Scientist: The surface this antibody Fv covers is a patch of helices and adjoining loops on FbpA, the Fur-regulated basic protein from Bacillaceae.

The target sequence is: MNLSPTRLTAGVEERRQHLIHKLWTMGYSEDRVGKQTEDMTLTELEQIHINLKCKFSSQMEVNLED

The starting Fv is: VH: QVQLVESGGGVVRPGRSLRLSCAASGFTFSGKNMNWVRQAPGKGLEWVAYIGADGSQKYYRDSVKGRFTISRDDSKNTLYLQMNSLRTEDTAVYYCARTAILMEPSGTISMEMDVWGLGTTVTVSS VL: DIVMTQSPLSLSVTPGEPASISCRSSQSVQLSDGSSALDWYLQKPGHSPQLLIYLASYRASGVPDRFSGSGSGTEYTLKISRVEAEDVGVYYCMQNRHSPYTFGQGTKLEIK

In silico complex, binder last:
């Protein structure tokens, strides 16, 4: 079942906004040359999110006891 | 331009409290991870505390845990360090520092402290 | 806690000559992707620290290319190819692999 282009576009935009917020909570809002997450594609945002999750997991044992 | 300015330092006796502030300007403070780093007179740098961008993750060095509280007020673009039960060992210049969270072309994530404040002096003496 | 040990603790260098500072960690500061969670900072006299190198080998914005970093595992080096008067200060390595984040004890660079 194929979704209409408008529904596919709306789903992509919802996912983009979710990832923009997730990256913000992790301290990421722009790349090193100043490109804002609002100007990134879903593919770019997904890759950044994967890499940030891996980085924070690798630093983890530290502590959430506070 | 991009700037961090600490205040609230002073001279106090052991057991007393101080609250440090770090005012941010020239960048969007909301969404940035922040640190406090201190330097005792004539000594090296020592990391003190970290707060995550949304304020939910806080980490402390063991020697200040339970006595110091890091916090932020994004509506005022200000980072805080509440220091209770101060000891002579807490005597230092206190810096705030912003953590940059960035991705290199390789996909590696960096976490450097790219902007540092000017420092505020805390002296704890009898 | 990961202990960071710098050597030498003090260096006196003739302008134009190279300088090399080493930093050893008590355990690896490498991540699974092979990168190193190690930064270098310079504190010039009377100033707050400033970032020089991040991820062991990347120069921060505005840092001259005479500064270079290298290393892996537990052994890291900062090199200055030709020391200038403005390079005077205390150099610190720092690991951000595991909290608590820790600095080396510092290396003071002076002009001879």
């Amino acid at each position: 079942m194929n979704l209409s282009p408008t529904r596919l576009t709306a789903g992509v935009e919802e996912r983009r906004q979710h990832l923009i917020h997730k990256l913000w909570t992790m301290g990421y809002s722009e790349d090193r040359v100043g490109k804002q997450t609002e100007d990134m594609t879903l593919t770019e945002l997904e890759q950044i999110h994967i890499n940030l999750k891996c980085k924070f997991s690798s630093q983890m044992e530290v502590n959430l006891e506070d | 331009q991009v700037q961090l300015v600490e205040s609230g330092g002073g001279v106090v006796r052991p057991g007393r409290s101080l609250r440090l502030s770090c005012a941010a300007s020239g960048f969007t403070f909301s969404g940035k991870n922040m640190n406090w780093v201190r330097q005792a007179p004539g000594k090296g740098l020592e990391w003190v505390a970290y707060i995550g961008a949304d304020g939910s993750q806080k980490y402390y060095r063991d020697s200040v845990k339970g006595r110091f509280t890091i916090s932020r007020d994004d509506s005022k673009n200000t980072l805080y360090l509440q220091m209770n039960s101060l000891r002579t060992e807490d005597t230092a210049v206190y810096y705030c520092a912003r953590t940059a969270i960035l991705m290199e072309p390789s996909g590696t994530i960096s976490m450097e402290m790219d902007v540092w404040g000017l420092g505020t002096t805390v002296t704890v003496s009898s | 806690d990961i202990v960071m040990t710098q050597s030498p603790l003090s260096l006196s260098v003739t302008p134009g000559e190279p300088a090399s500072i080493s930093c050893r960690s008590s355990q690896s500061v490498q991540l699974s992707d092979g990168s190193s969670a190690l930064d270098w900072y310079l504190q010039k006299p009377g100033h707050s620290p400033q970032l020089l190198i991040y991820l062991a080998s990347y120069r921060a914005s505005g840092v001259p290319d005479r500064f270079s970093g290298s290393g892996s595992g537990t052994e890291y080096t900062l090199k200055i190819s030709r020391v200038e008067a403005e390079d005077v200060g205390v150099y610190y390595c720092m690991q951000n692999r595991h909290s608590p984040y820790t600095f080396g004890q510092g290396t003071k660079l002076e002009i001879k």

How should I read the comparisons?

Colleague: Every structure and every effect on binding here comes from computation, not from an experiment. Each mutant is built on the running best and compared with it. Numbering runs sequentially along each chain, without an antibody numbering scheme.

Scientist: What does light-chain Y54->G do?

Colleague: Predicted affinity falls. This framework tyrosine lies against target R32 and hydrogen-bonds to it, while glycine makes no lasting contact. Heavy-chain L102 also loses its packing against target D31. The starting design remains the running best.

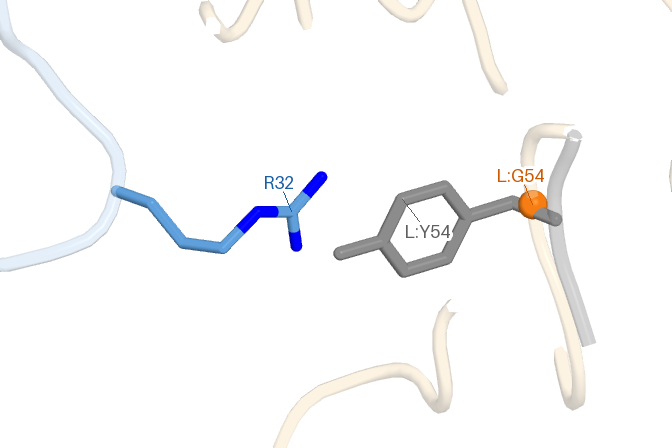
Light-chain Y54->G beside target R32, with the old side chain gray, the new one orange and target residues blue. Here and below, any dashes link polar atoms that lie close in one sampled model; the text counts only contacts that most of the models share.

Scientist: And heavy-chain S110->E?

Colleague: Predicted affinity falls sharply. The CDR-H3 serine hydrogen-bonds to target R32, and with glutamate the complex cannot be modelled with confidence. An acid might seem a natural partner for arginine, but the longer side chain may not fit here.

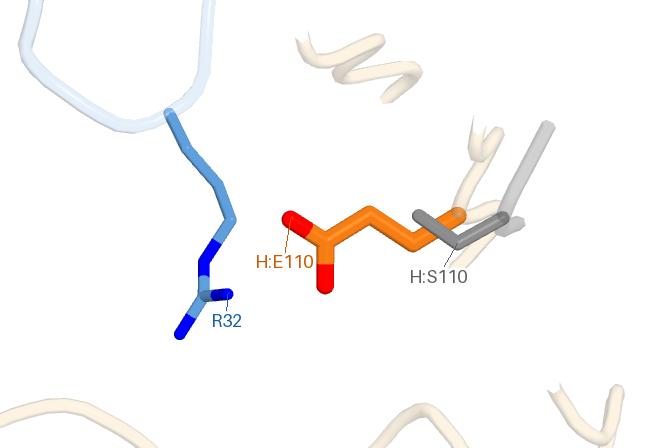
Heavy-chain S110->E, shown with target R32.

Scientist: What about heavy-chain K58->H + heavy-chain I109->V?

Colleague: Predicted affinity holds level, so neither edit is kept. Heavy-chain position 58, in CDR-H2, has no stable contact either way. In CDR-H3, valine preserves isoleucine's packing against target N51, L52 and K55 and its backbone hydrogen bond to K55, suggesting that the extra carbon is dispensable.

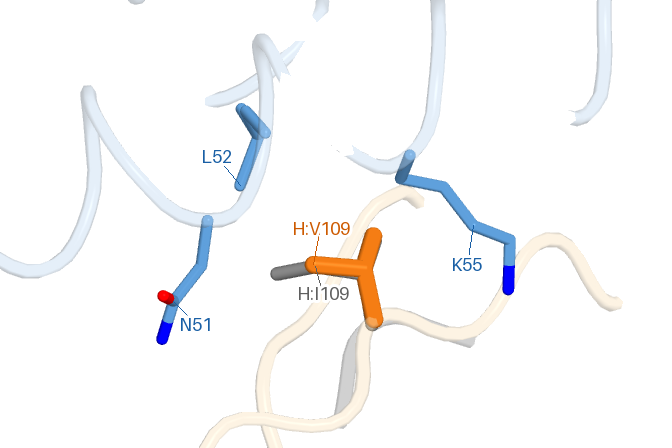
Heavy-chain I109->V with target N51, L52 and K55.

Scientist: How does heavy-chain E104->R + light-chain R97->T fare?

Colleague: There is little change in predicted affinity, and the pair is set aside. In CDR-H3, a salt bridge to target R32 gives way to two neighboring positive charges. In CDR-L3, the hydrogen bond to the target S58 backbone disappears, and threonine only grazes S58 and Q59. Both changes look costly, so the contacts do not explain this result.

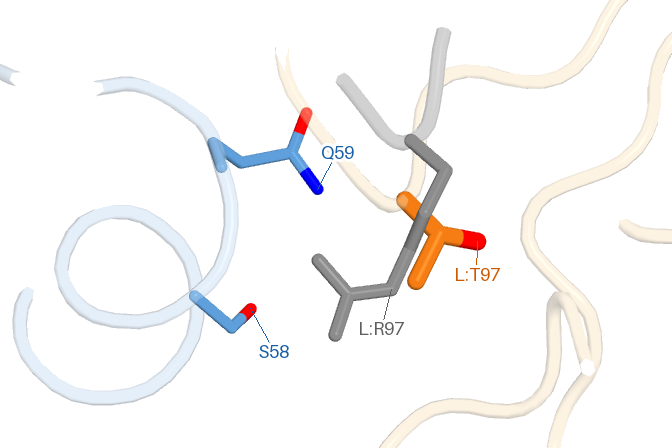
Light-chain R97->T near target S58 and Q59.

Scientist: What happens with light-chain H98->L?

Colleague: Predicted affinity stays about the same. This CDR-L3 histidine only brushes target S58 and V62, and leucine is similarly loose against target S58 and Q59. There seems to be little contact to gain or lose, and histidine stays.

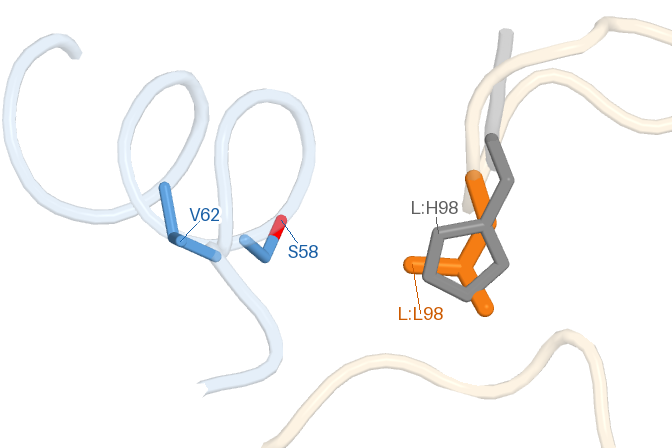
Light-chain H98->L alongside target S58 and V62.

Scientist: And heavy-chain G107->L?

Colleague: It brings a large fall in predicted affinity. The backbone of this CDR-H3 glycine hydrogen-bonds to target N51, and the leucine mutant has no reliable modelled placement. The loop may need glycine's small size or its unusual backbone freedom.

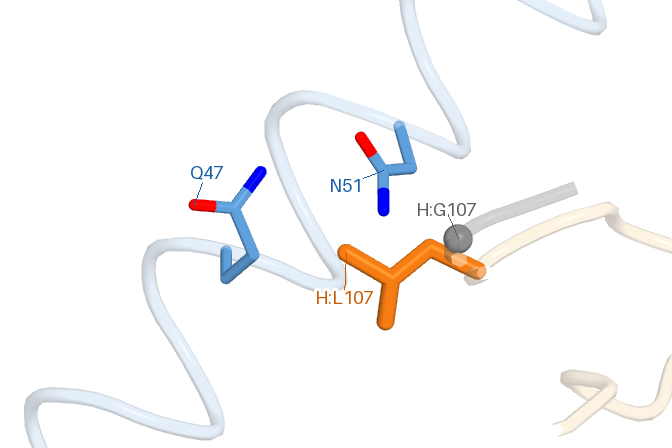
Heavy-chain G107->L with target Q47 and N51.

Scientist: What does heavy-chain I109->F give?

Colleague: Predicted affinity falls. The ring keeps isoleucine's contacts and also reaches target Y28, but target N51 loses both its packing with heavy-chain M103 and its hydrogen bond with heavy-chain G107. The added bulk probably gains one contact by displacing its neighbors.

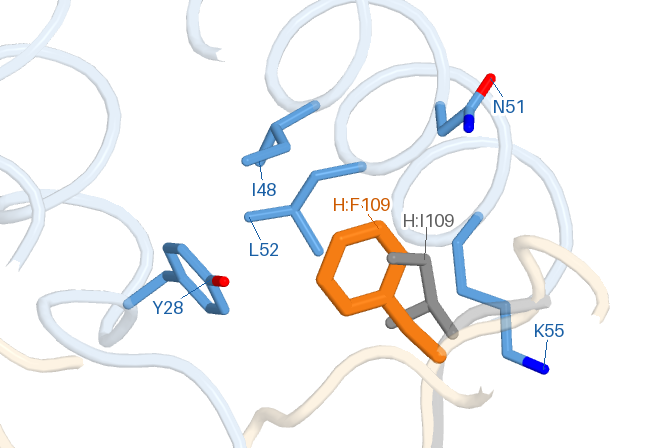
Heavy-chain I109->F among target Y28, I48, N51, L52 and K55.

Scientist: How about heavy-chain M103->I?

Colleague: Predicted affinity falls steeply. This CDR-H3 methionine rests against target I48 and N51, both helical, while isoleucine yields no trustworthy bound structure. Both side chains are hydrophobic, so shape is the likely issue: methionine is long and flexible, whereas isoleucine branches near the backbone.

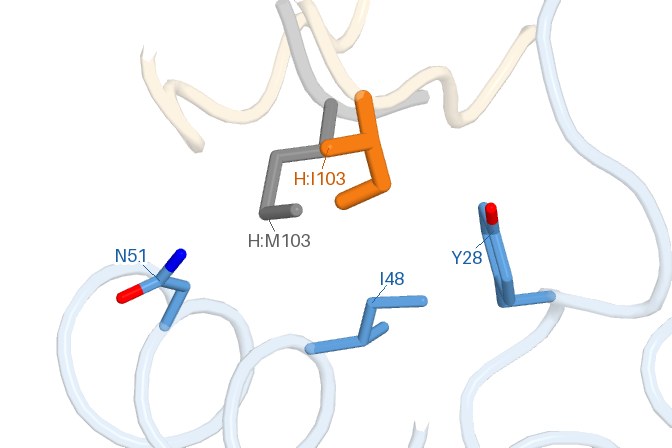
Heavy-chain M103->I beside target Y28, I48 and N51.

Scientist: What is the effect of heavy-chain G107->H?

Colleague: Predicted affinity falls. The backbone hydrogen bond to target N51 survives, so the contacts alone do not account for it. Taken with the leucine mutant, this suggests that a bulky side chain strains or crowds this part of the loop.

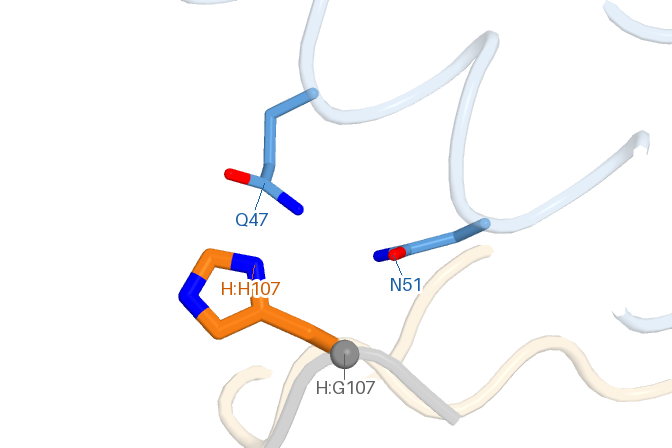
Heavy-chain G107->H near target Q47 and N51.

Scientist: And heavy-chain E104->F?

Colleague: The fall in predicted affinity is large. Glutamate forms a salt bridge with target R32, and phenylalanine leaves the binding arrangement uncertain. Lost charge is probably not the whole reason, since arginine is tolerated here in a double mutant. The position may prefer a flexible, polar side chain to a rigid ring.

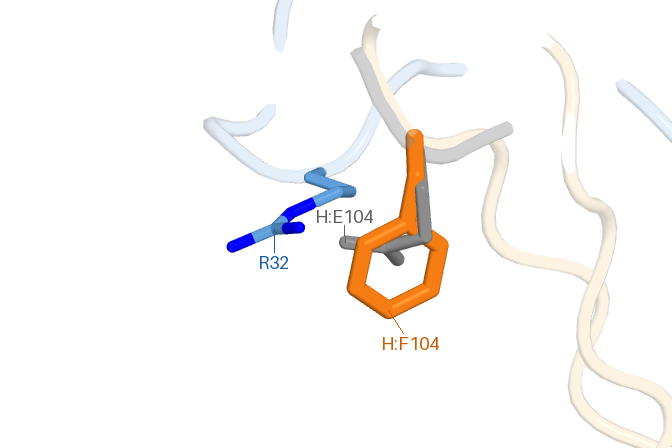
Heavy-chain E104->F with target R32.

Scientist: What comes of light-chain Y54->D?

Colleague: Predicted affinity falls. Aspartate replaces tyrosine's packing and hydrogen bond with a salt bridge to target R32, and heavy-chain Y59 gains a hydrogen bond to the target N63 backbone. However, heavy-chain E112 loses its own bridge to R32, and heavy-chain L102 comes off target D31. As with glycine, removing the ring appears to unsettle the surrounding contacts.

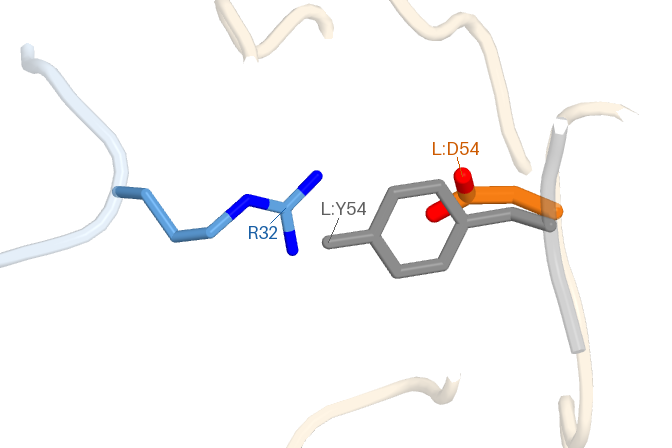
Light-chain Y54->D next to target R32.

Scientist: How does heavy-chain D54->I compare?

Colleague: Predicted affinity is essentially unchanged. This CDR-H2 position trades packing against target W24 for packing against target T25, apparently an even exchange. The starting design is still the running best.

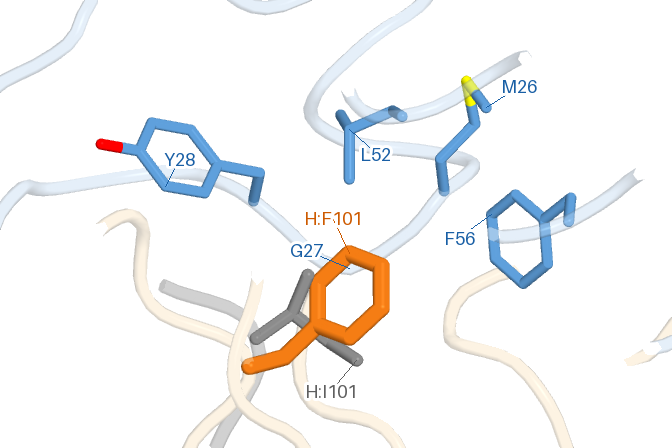
Heavy-chain D54->I with target W24 and T25.

Scientist: What about heavy-chain G52->Q?

Colleague: Predicted affinity rises, and this mutant becomes the running best. The CDR-H2 glycine has no persistent contact, whereas glutamine hydrogen-bonds to the target T25 backbone and lies against target M26 and F56. It plausibly fills unused space while satisfying a polar backbone group, outweighing the contact that heavy-chain M111 loses with F56.

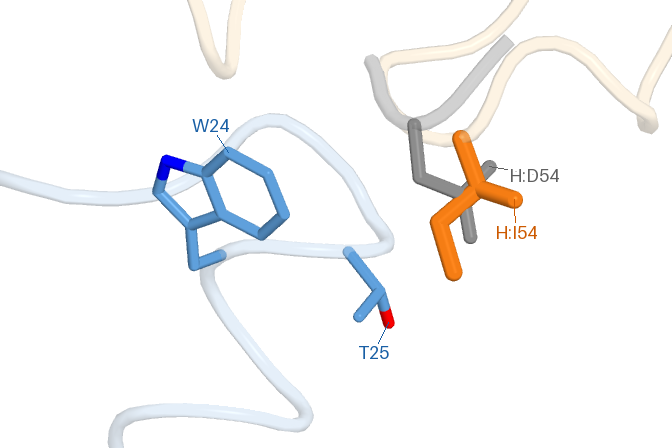
Heavy-chain G52->Q among target T25, M26 and F56.

Scientist: And heavy-chain G31->H?

Colleague: Predicted affinity rises, so the edit is carried forward. Glycine in CDR-H1 only skims target W24 and G27, while histidine settles against target W24 and S29. Its flat, polar ring probably suits a surface that combines an aromatic residue with a hydroxyl group.

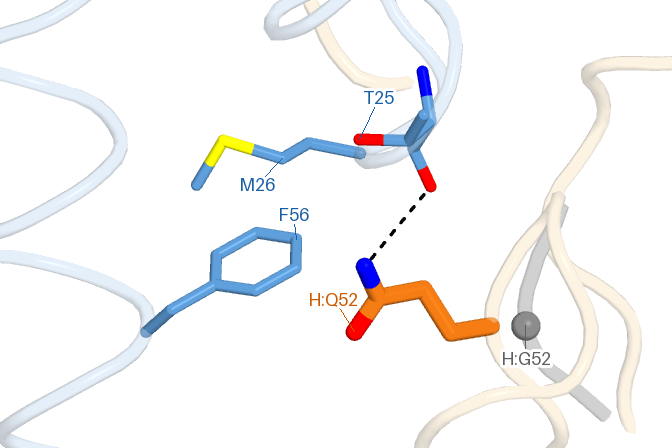
Heavy-chain G31->H beside target W24 and S29.

Scientist: What does heavy-chain H31->T + heavy-chain L102->D do?

Colleague: Predicted affinity hardly moves, and neither edit is kept. Threonine retains the packing against target W24 and S29 and adds a hydrogen bond to S29. In CDR-H3, leucine lies against target D31 and R32, whereas aspartate engages only R32, through packing, a salt bridge and a hydrogen bond to its backbone. Heavy-chain M111 also regains target F56. The cost of stripping water from polar groups may offset the new bonds.

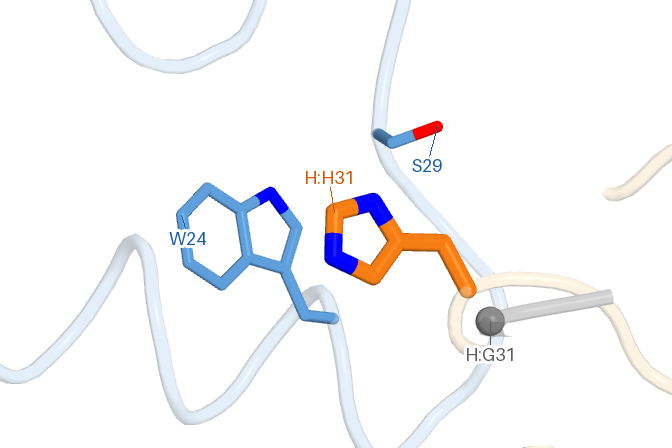
Heavy-chain H31->T with target W24 and S29.

Scientist: How does heavy-chain L102->F + light-chain S99->F fare?

Colleague: Predicted affinity rises, and both edits join the running best. The heavy-chain ring keeps target D31 and R32 and extends to E30. In CDR-L3, serine's glancing contact with target Q59 and N63 becomes firm packing against Q59. Heavy-chain M103, heavy-chain M111 and light-chain L31 also pick up target Q47, F56 and K55, respectively. Broad rings can cover the carbon portions of polar residues, which may help, but neither edit can be credited alone.

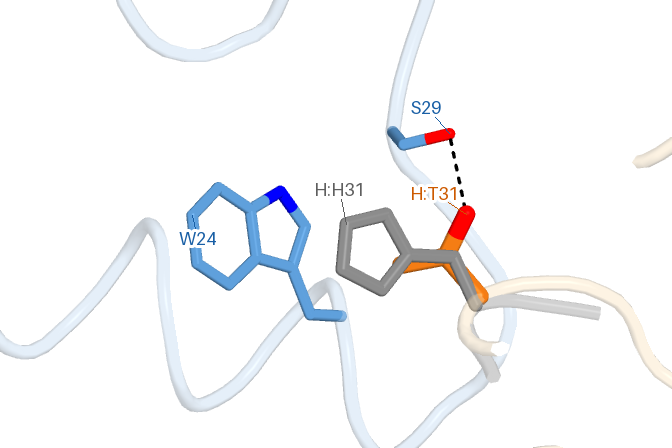
Heavy-chain L102->F among target Y28, E30, D31 and R32.

Scientist: And heavy-chain E112->W + light-chain Q27->T?

Colleague: Predicted affinity is about level, so the running best stands. In CDR-H3, tryptophan gives up the salt bridge and scarcely reaches target R32. In CDR-L1, threonine loses a faint contact with target N63. Heavy-chain I101 and F102 come off target F56 and E30, respectively, and target K55 exchanges a hydrogen bond with the heavy-chain I109 backbone for one with light-chain N96. The contacts leave it unclear why these losses cost so little.

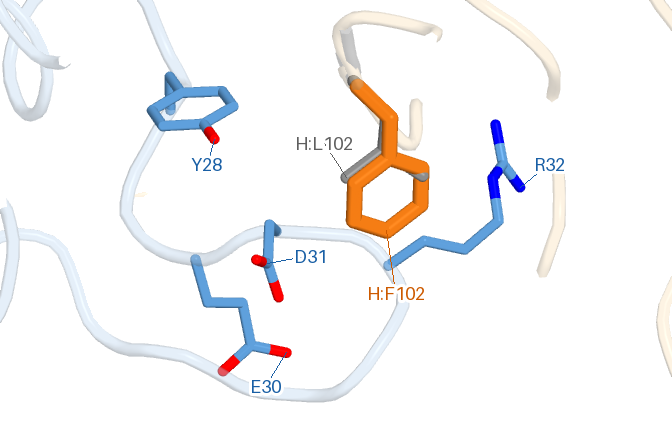
Light-chain Q27->T near target N63 and D66.

Scientist: Which design is best overall?

Colleague: It carries heavy-chain G31->H + heavy-chain G52->Q + heavy-chain L102->F + light-chain S99->F. Its predicted affinity is far above that of the start, and its interface is modelled with confidence.

Its sequence is: VH: QVQLVESGGGVVRPGRSLRLSCAASGFTFSHKNMNWVRQAPGKGLEWVAYIQADGSQKYYRDSVKGRFTISRDDSKNTLYLQMNSLRTEDTAVYYCARTAIFMEPSGTISMEMDVWGLGTTVTVSS VL: DIVMTQSPLSLSVTPGEPASISCRSSQSVQLSDGSSALDWYLQKPGHSPQLLIYLASYRASGVPDRFSGSGSGTEYTLKISRVEAEDVGVYYCMQNRHFPYTFGQGTKLEIK

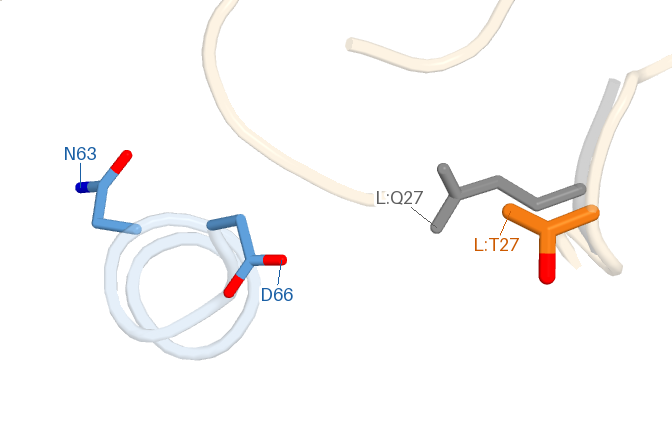

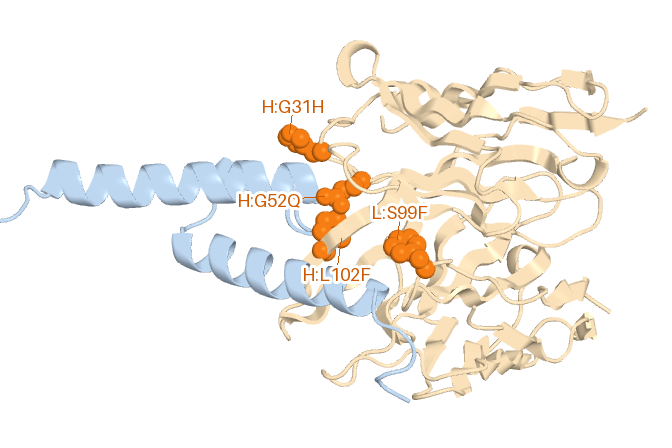

The whole final complex, with the target pale blue, the binder pale orange and side chains that differ from the start as orange spheres.

Scientist: So what does this target want from a binder?

Colleague: The predictions favor a closely fitted CDR-H3. Against the target helix around N51, that means flexible heavy-chain M103, glycine at heavy-chain 107 and a modest aliphatic residue at heavy-chain 109. Around target R32, they favor aromatic light-chain Y54, small heavy-chain S110 and a polar residue at heavy-chain 104.

Heavy-chain Q52 and H31 add favorable contact along target W24 to S29, and phenylalanines at heavy-chain 102 and light-chain 99 are favored as a pair. The predictions argue against extra bulk at heavy-chain 101, 107, 109 and 110, branching at heavy-chain 103, a hydrophobic ring at heavy-chain 104, and adding an acid merely because target R32 is nearby.